# Substitutions in an antibody Fv against a putative transcriptional regulator

The target is a putative transcriptional regulator from Cyanophyceae.

Target sequence: MKKMYCRLAVLMAEKDPQLSQRQLAEDTKLGVTTINRLFRNDFSRVDTHTIETLCLYFRCEIGDLFVLRKVE

Starting Fv, numbered sequentially along each chain: VH: EVQLVESGGGLVQPGGSLRLSCAASGFTSSFSYWHWVRQAPGKGLEWVASIITFTGLAYYADSVKGRFTISADTSKNTAYLQMNSLRAEDTAVYYCARSSSISSKGALTYWGQGTLVTVSS VL: DIQMTQSPSSLSASVGDRVTITCRASQSVGRRLAWYQQKPGKAPKLLIYSASRLLSGVPSRFSGSRSGTDFTLTISSLQPEDFATYYCQQYFRFPDTFGQGTKVEIK

Predicted structure:
Amino acid sequence: MKKMYCRLAVLMAEKDPQLSQRQLAEDTKLGVTTINRLFRNDFSRVDTHTIETLCLYFRCEIGDLFVLRKVE
Amino acid sequence: EVQLVESGGGLVQPGGSLRLSCAASGFTSSFSYWHWVRQAPGKGLEWVASIITFTGLAYYADSVKGRFTISADTSKNTAYLQMNSLRAEDTAVYYCARSSSISSKGALTYWGQGTLVTVSS
Amino acid sequence: DIQMTQSPSSLSASVGDRVTITCRASQSVGRRLAWYQQKPGKAPKLLIYSASRLLSGVPSRFSGSRSGTDFTLTISSLQPEDFATYYCQQYFRFPDTFGQGTKVEIK
Repeated sequence: MKKMYCRLAVLMAEKDPQLSQRQLAEDTKLGVTTINRLFRNDFSRVDTHTIETLCLYFRCEIGDLFVLRKVE
Repeated sequence: EVQLVESGGGLVQPGGSLRLSCAASGFTSSFSYWHWVRQAPGKGLEWVASIITFTGLAYYADSVKGRFTISADTSKNTAYLQMNSLRAEDTAVYYCARSSSISSKGALTYWGQGTLVTVSS
Repeated sequence: DIQMTQSPSSLSASVGDRVTITCRASQSVGRRLAWYQQKPGKAPKLLIYSASRLLSGVPSRFSGSRSGTDFTLTISSLQPEDFATYYCQQYFRFPDTFGQGTKVEIK
């Protein structure tokens, strides 16, 4: 079975290994709680503003940020 | 039609200041980065600065950090480059550029025609 | 900083020739690589983004490819309007560095 998986942690590490969730929230003007839930893959919905802002910040496509991943 | 027009270039002495402007027309609000790229006479392209318009987050080349400031005024659809403490090595044509909001993601789709800055005694 | 090493620095070619220009990144940039064309006295023009995707309106004789950190711009049959200088640029991480350029001249 495949489920949606957010690659936020990977994108953060690729951009700058020292980039914190707090700094990302400040840089993007997104809520820290929103960032944390995406980072931990503890979410059931994501608004379009959040997706657009993160894709812009990381200069990536939606498919670089969210993928379908097999889970056991 | 999308157009970018730079202005504010000219001759200035070392240590002086200039403010470059880039006015955009035909753009939608979905474009979110402004970029400045320069080219010294007979040389290659050098990225100078970028800004994300709705966060105001800016990035600078090490060669200009602390001396140049990029900014944008969304109400005028215009970006600026404030250049202070100018040096002879800052002599270049300065281009304003923007990416499309589509999947180009920082590739520079739109360019102005450039404005010449000459820093000379 | 990510260095972009472009080769050759110049080449001479005839109309109809196949031309290949290479660009190597000093570290991984994924597919965040663009190719630009610049003619004397003019601003650069974007040709290719994401390593291999042609911008709308760019002739199909232009193509881009990637092998790891090595990127190639190919012009399959050179036309008179293709004599110009070509630059690669990575946009994976600021500073968004350019290659040194490749001048394509008439033989």

All structures and binding effects described here are computed predictions, not laboratory measurements.

## Heavy-chain L57Y/Y59M

In the starting Fv, our first reference, heavy-chain Leu57 in CDR-H2 rests against target Asp27 and Tyr57, while heavy-chain Tyr59 grazes target Lys15 and Tyr57. The predicted effect of L57Y/Y59M on binding is neutral, so the reference stays. The new tyrosine keeps leucine's partners and the methionine finds none, suggesting an even exchange.

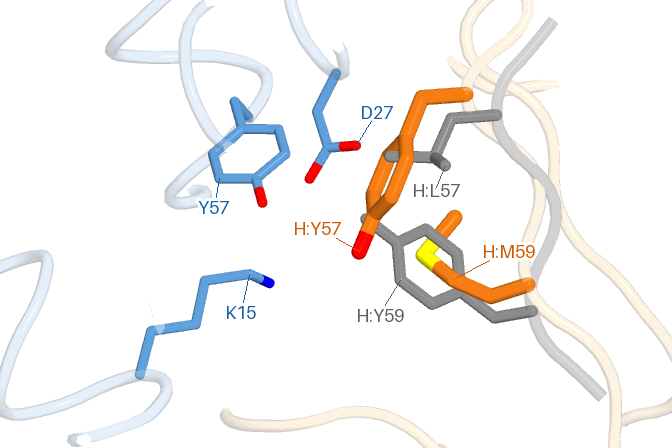
Heavy-chain L57Y/Y59M, with old side chains gray, new ones orange, and target Lys15, Asp27 and Tyr57 blue. Here and below, any dashes link polar atoms that lie close in one sampled model; the text counts only contacts that most of the models share.

## Heavy-chain S32I/F54Q with light-chain D96E

Heavy-chain Ser32 and Phe54 both lie against target Leu56, and light-chain Asp96 forms a salt bridge with target Arg59. According to the model, this mutant sharply decreases binding. It cannot be placed reliably on the target, so the contacts do not tell us which substitution is responsible.

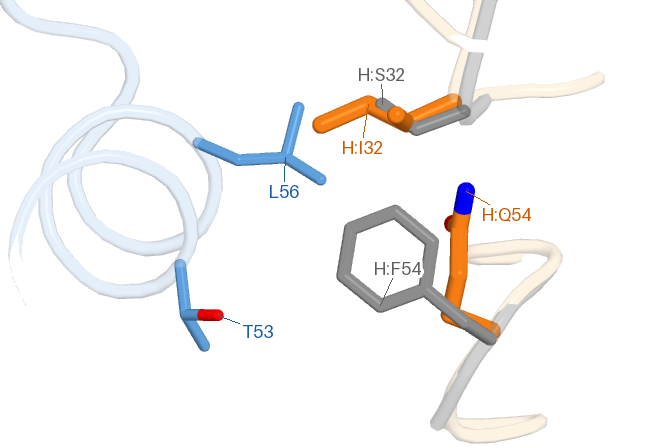
Heavy-chain S32I/F54Q laid onto the reference pose, beside target Thr53 and Leu56.

## Heavy-chain F31K

Heavy-chain Phe31, in CDR-H1, has no stable partner on the target. F31K is a predicted improvement and becomes the reference. The lysine forms a salt bridge with target Glu52 and lies along target His49, hydrogen-bonding to it. A flexible cation probably suits this polar stretch of helix better than a phenyl ring. Heavy-chain Ile52 also settles against target Leu56 and Tyr57.

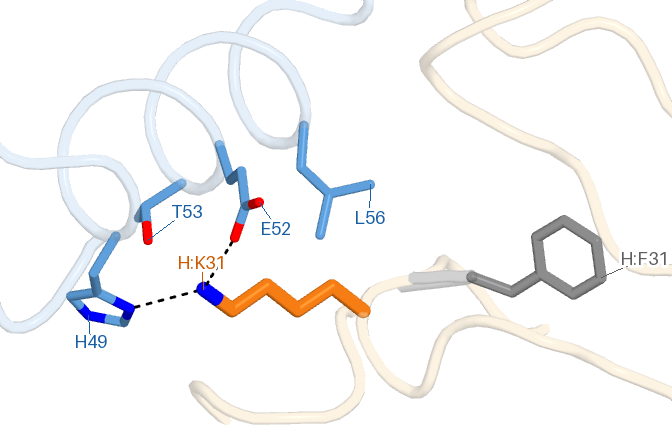
Heavy-chain F31K, with the old binder laid onto the new pose, near target His49, Glu52, Thr53 and Leu56.

## Heavy-chain K105L

Heavy-chain Lys105, in CDR-H3, only brushes target Arg59 and Cys60. The K105L mutant is expected to bind about as strongly as the reference and is not kept. Leucine reaches target Glu61, but hydrocarbon against an acidic residue presumably adds little.

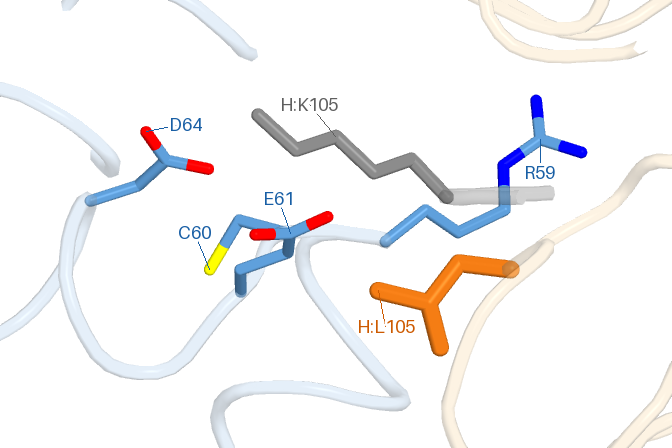
Heavy-chain K105L with target Arg59, Cys60, Glu61 and Asp64.

## Heavy-chain L57M with light-chain F94L

Heavy-chain Leu57 touches target Asp27 and Tyr57, and light-chain Phe94 in CDR-L3 leans on target Arg59. The computed verdict is strongly unfavorable. Methionine retains only target Asp27, the new leucine scarcely reaches target Arg59, and heavy-chain Tyr33 loses its hydrogen bond to the target Leu56 backbone. Removing an aromatic face from beside the arginine is a plausible cause, though neither substitution is tested alone.

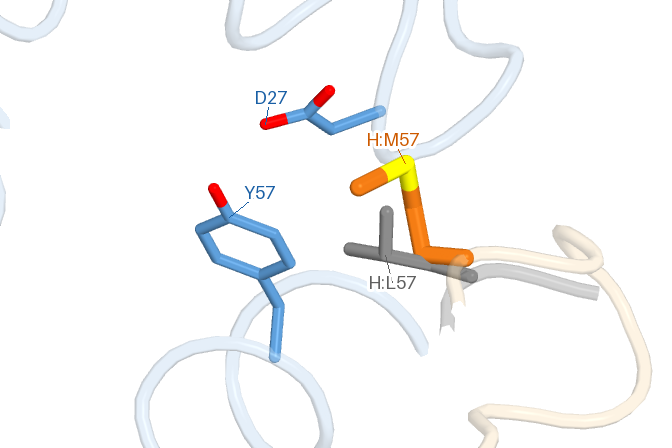
Heavy-chain L57M beside target Asp27 and Tyr57.

## Heavy-chain T55L/S101H with light-chain R32D

Heavy-chain Thr55 contacts target Thr28, heavy-chain Ser101 skims target Leu56, and light-chain Arg32 in CDR-L1 hydrogen-bonds to the target backbone at Phe58 and Arg59. In the model, these substitutions increase binding, and all three carry forward.

Heavy-chain Leu55 spans target Thr28, Lys29 and Thr53. Light-chain Asp32 forms a salt bridge with target Lys15, which light-chain Phe92 now touches too, while the histidine makes no lasting contact. Broader packing and the new charge pair could both contribute, but their shares cannot be separated here.

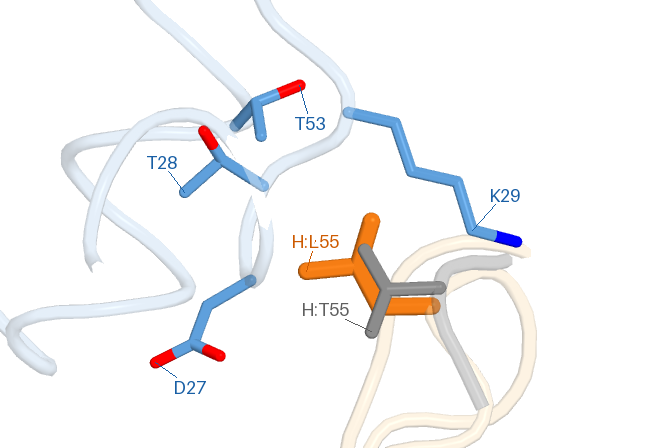
Heavy-chain T55L among target Asp27, Thr28, Lys29 and Thr53.

## Heavy-chain F54T with light-chain R93Y

Heavy-chain Phe54 covers target Thr53 and Leu56, whereas light-chain Arg93 has only glancing contact with target Lys15, Pro17 and Arg59. The prediction is a large setback. No dependable pose emerges. Threonine may be too short to cover the target leucine, but the tyrosine could also be responsible.

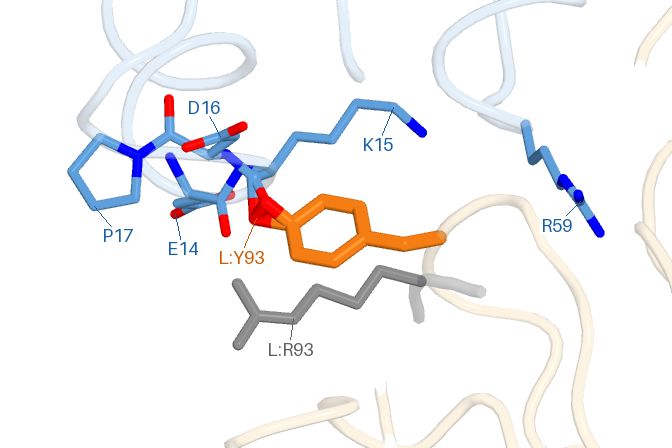
Light-chain R93Y with target Glu14, Lys15, Asp16, Pro17 and Arg59.

## Heavy-chain L55A

L55A trims the heavy-chain leucine lying across target Thr28, Lys29 and Thr53 to a methyl group. This mutant is predicted to bind far more weakly than the reference. Its placement is uncertain, but as a single substitution it argues that leucine's bulk matters, probably by filling the space between those residues.

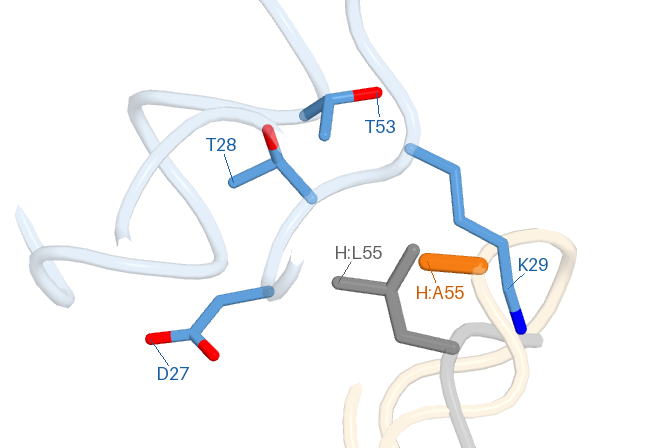
Heavy-chain L55A with target Asp27, Thr28, Lys29 and Thr53.

## Heavy-chain Y33F/S103K with light-chain D96G

Heavy-chain Tyr33 hydrogen-bonds to the target backbone at Leu56 and Tyr57 and presses against target Leu56 and Arg59. Heavy-chain Ser103 grazes target Glu61, and light-chain Asp96 pairs with target Arg59. The computed call is strongly unfavorable. There is no trustworthy pose to inspect, but deleting both the tyrosine hydroxyl and the carboxylate plausibly removes polar anchors that position the Fv.

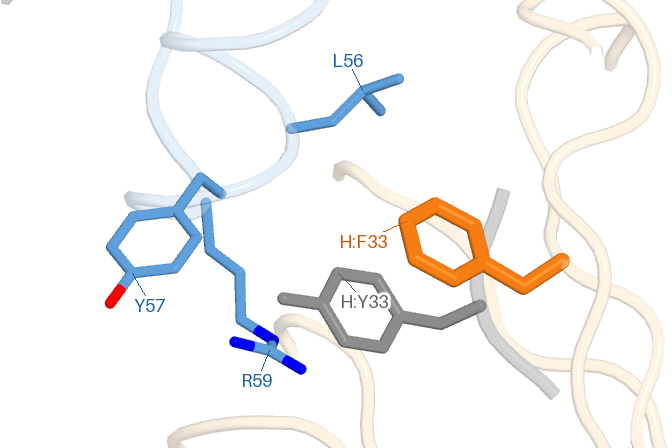
Heavy-chain Y33F beside target Leu56, Tyr57 and Arg59.

## Heavy-chain F54L

Here leucine replaces the heavy-chain phenylalanine over target Thr53 and Leu56. Modelled binding is essentially unaffected, and the reference stands. Leucine still meets target Leu56, suggesting that an aromatic ring is dispensable at this position.

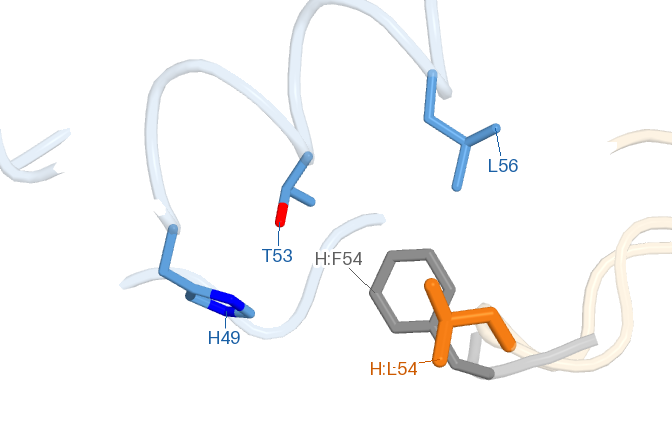
Heavy-chain F54L near target His49, Thr53 and Leu56.

## Light-chain D96V

Light-chain Asp96, the CDR-L3 salt-bridge partner of target Arg59, now changes alone. D96V comes out as a predicted setback. Valine has no persistent contact, and a new hydrogen bond from the light-chain Phe92 backbone to that arginine apparently cannot replace the charge pair.

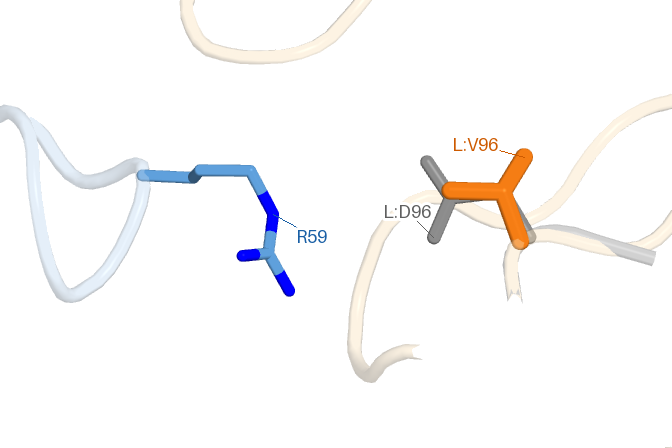
Light-chain D96V with target Arg59.

## Heavy-chain S32K/F54R

Heavy-chain Ser32 now only skims target Leu56, while heavy-chain Phe54 sits on target Thr53 and Leu56. The mutant is expected to bind about as well as the reference and is set aside. Both new side chains reach target Leu56, and the arginine hydrogen-bonds to target Thr53. However, heavy-chain Lys31 loses its bonds to target His49 and Glu52, so gains and losses may cancel.

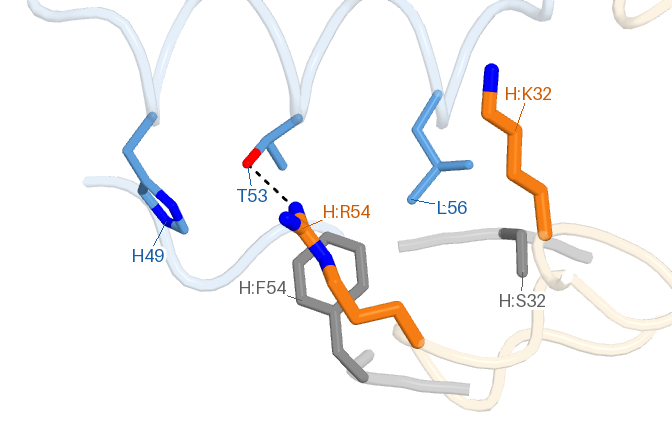
Heavy-chain S32K/F54R near target His49, Thr53 and Leu56.

## Heavy-chain I52F/I102Y with light-chain D96Y

Heavy-chain Ile52 nestles against target Leu56 and Tyr57, heavy-chain Ile102 brushes target Glu61, and light-chain Asp96 pairs with target Arg59. The predicted effect is unfavorable. Phenylalanine keeps only target Leu56, heavy-chain Tyr33 loses its packing there, and heavy-chain Tyr102 finds no partner. Light-chain Tyr96 offers the arginine a hydrogen bond but no charge, which, as with D96V, may explain some of the loss.

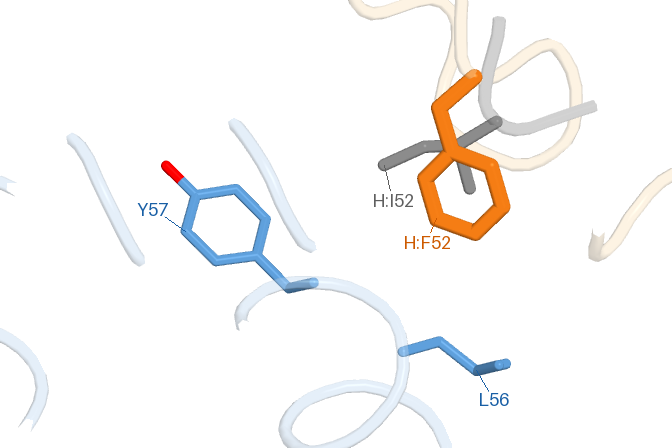
Heavy-chain I52F beside target Leu56 and Tyr57.

## Light-chain D32E

D32E adds a methylene to the light-chain aspartate paired with target Lys15. According to the model, binding hardly changes, and aspartate stays. Glutamate gives up the salt bridge and approaches the like-charged target Asp64. These contacts do not explain the neutral result, though they caution against giving that bridge much credit.

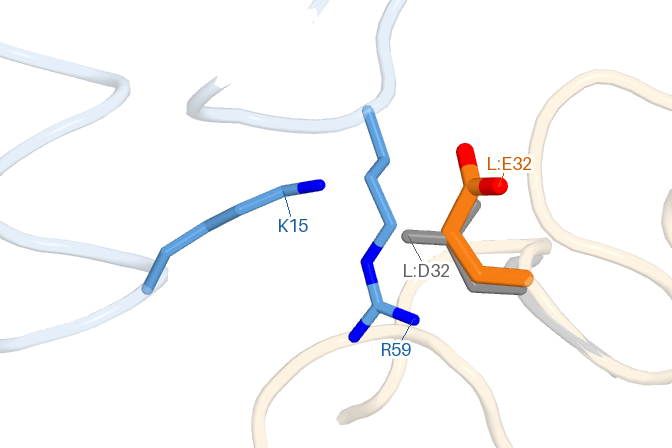
Light-chain D32E with target Lys15 and Arg59.

## Heavy-chain L57V/K105L

Heavy-chain Leu57 contacts target Asp27 and Tyr57, and heavy-chain Lys105 now rests on target Cys60. The pair is a predicted improvement and becomes the reference. Valine keeps only target Asp27, while heavy-chain Leu105 lies against target Leu56 and Arg59, and light-chain Arg93 gains target Pro17.

Extra nonpolar burial around target Leu56 is a reasonable explanation. Yet K105L alone is neutral in the earlier background, so any benefit from it may depend on the valine or the intervening substitutions.

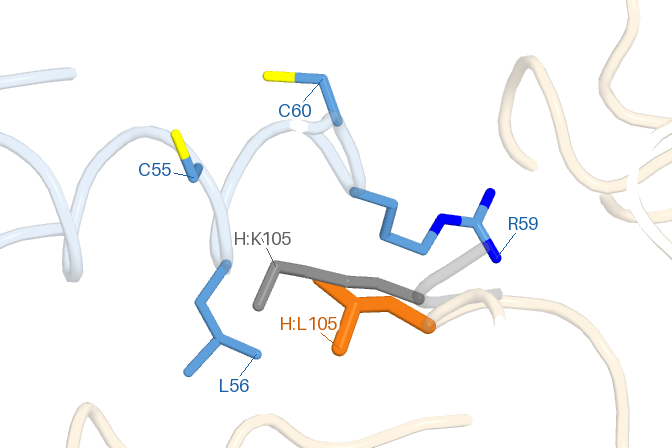
Heavy-chain K105L among target Cys55, Leu56, Arg59 and Cys60.

## Heavy-chain S103K

Heavy-chain Ser103 has no consistent target contact in this reference. The S103K mutant is predicted to bind about equally well and is not adopted. Lysine likewise finds no partner, which probably explains the tolerance, although neighboring CDR-H3 contacts rearrange.

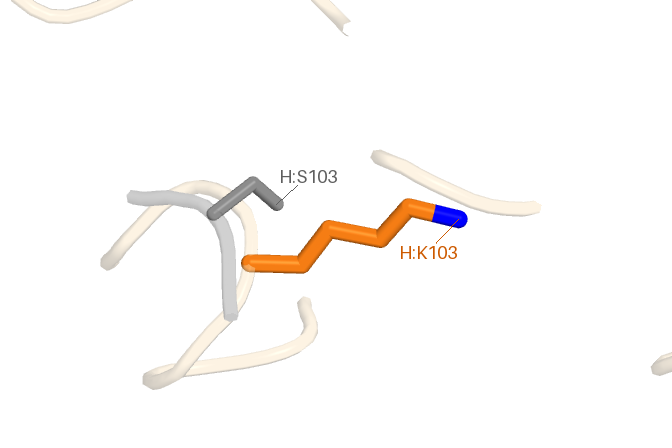
Heavy-chain S103K, with no target residue close enough to draw.

## What the target wants from a binder

The best design carries heavy-chain F31K/T55L/L57V/S101H/K105L and light-chain R32D. It is predicted to bind far better than the starting Fv, with a confidently modelled interface.

Its sequence: VH: EVQLVESGGGLVQPGGSLRLSCAASGFTSSKSYWHWVRQAPGKGLEWVASIITFLGVAYYADSVKGRFTISADTSKNTAYLQMNSLRAEDTAVYYCARSSHISSLGALTYWGQGTLVTVSS VL: DIQMTQSPSSLSASVGDRVTITCRASQSVGRDLAWYQQKPGKAPKLLIYSASRLLSGVPSRFSGSRSGTDFTLTISSLQPEDFATYYCQQYFRFPDTFGQGTKVEIK

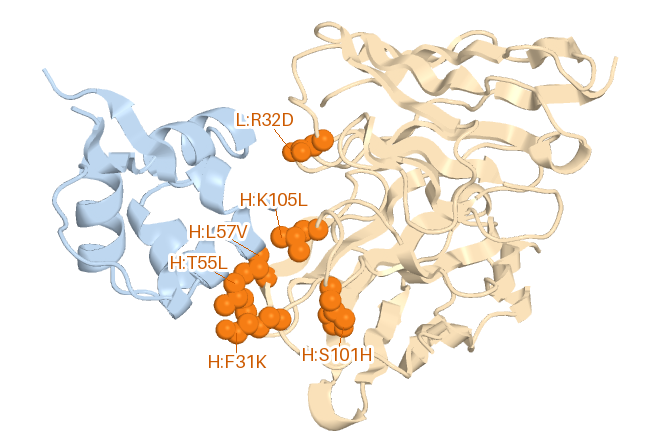
The whole final complex, with the target pale blue, the binder pale orange and side chains that differ from the start as orange spheres.

The predictions favor an interface centered on target Leu56 and Arg59. Heavy-chain Tyr33, Ile52, Phe54 and Leu105 surround the leucine, with the tyrosine also bonding to the target backbone. The arginine is best served by aspartate at light-chain 96, a backbone hydrogen bond from light-chain Tyr91 and, probably, an aromatic ring at light-chain 94.

Around this core, the model favors lysine at heavy-chain 31 for target Glu52, and a leucine-sized hydrophobe at heavy-chain 55 for target Thr28, Lys29 and Thr53. There is latitude elsewhere: light-chain 32 accepts either acid, and heavy-chain 54 accepts leucine or, alongside heavy-chain S32K, arginine.

The clearest things to avoid are shrinking heavy-chain Leu55 and removing the charge of light-chain Asp96. Replacing heavy-chain Tyr33 or light-chain Phe94, or putting threonine or glutamine at heavy-chain 54, also looks risky for predicted binding, though that evidence comes only from combined substitutions.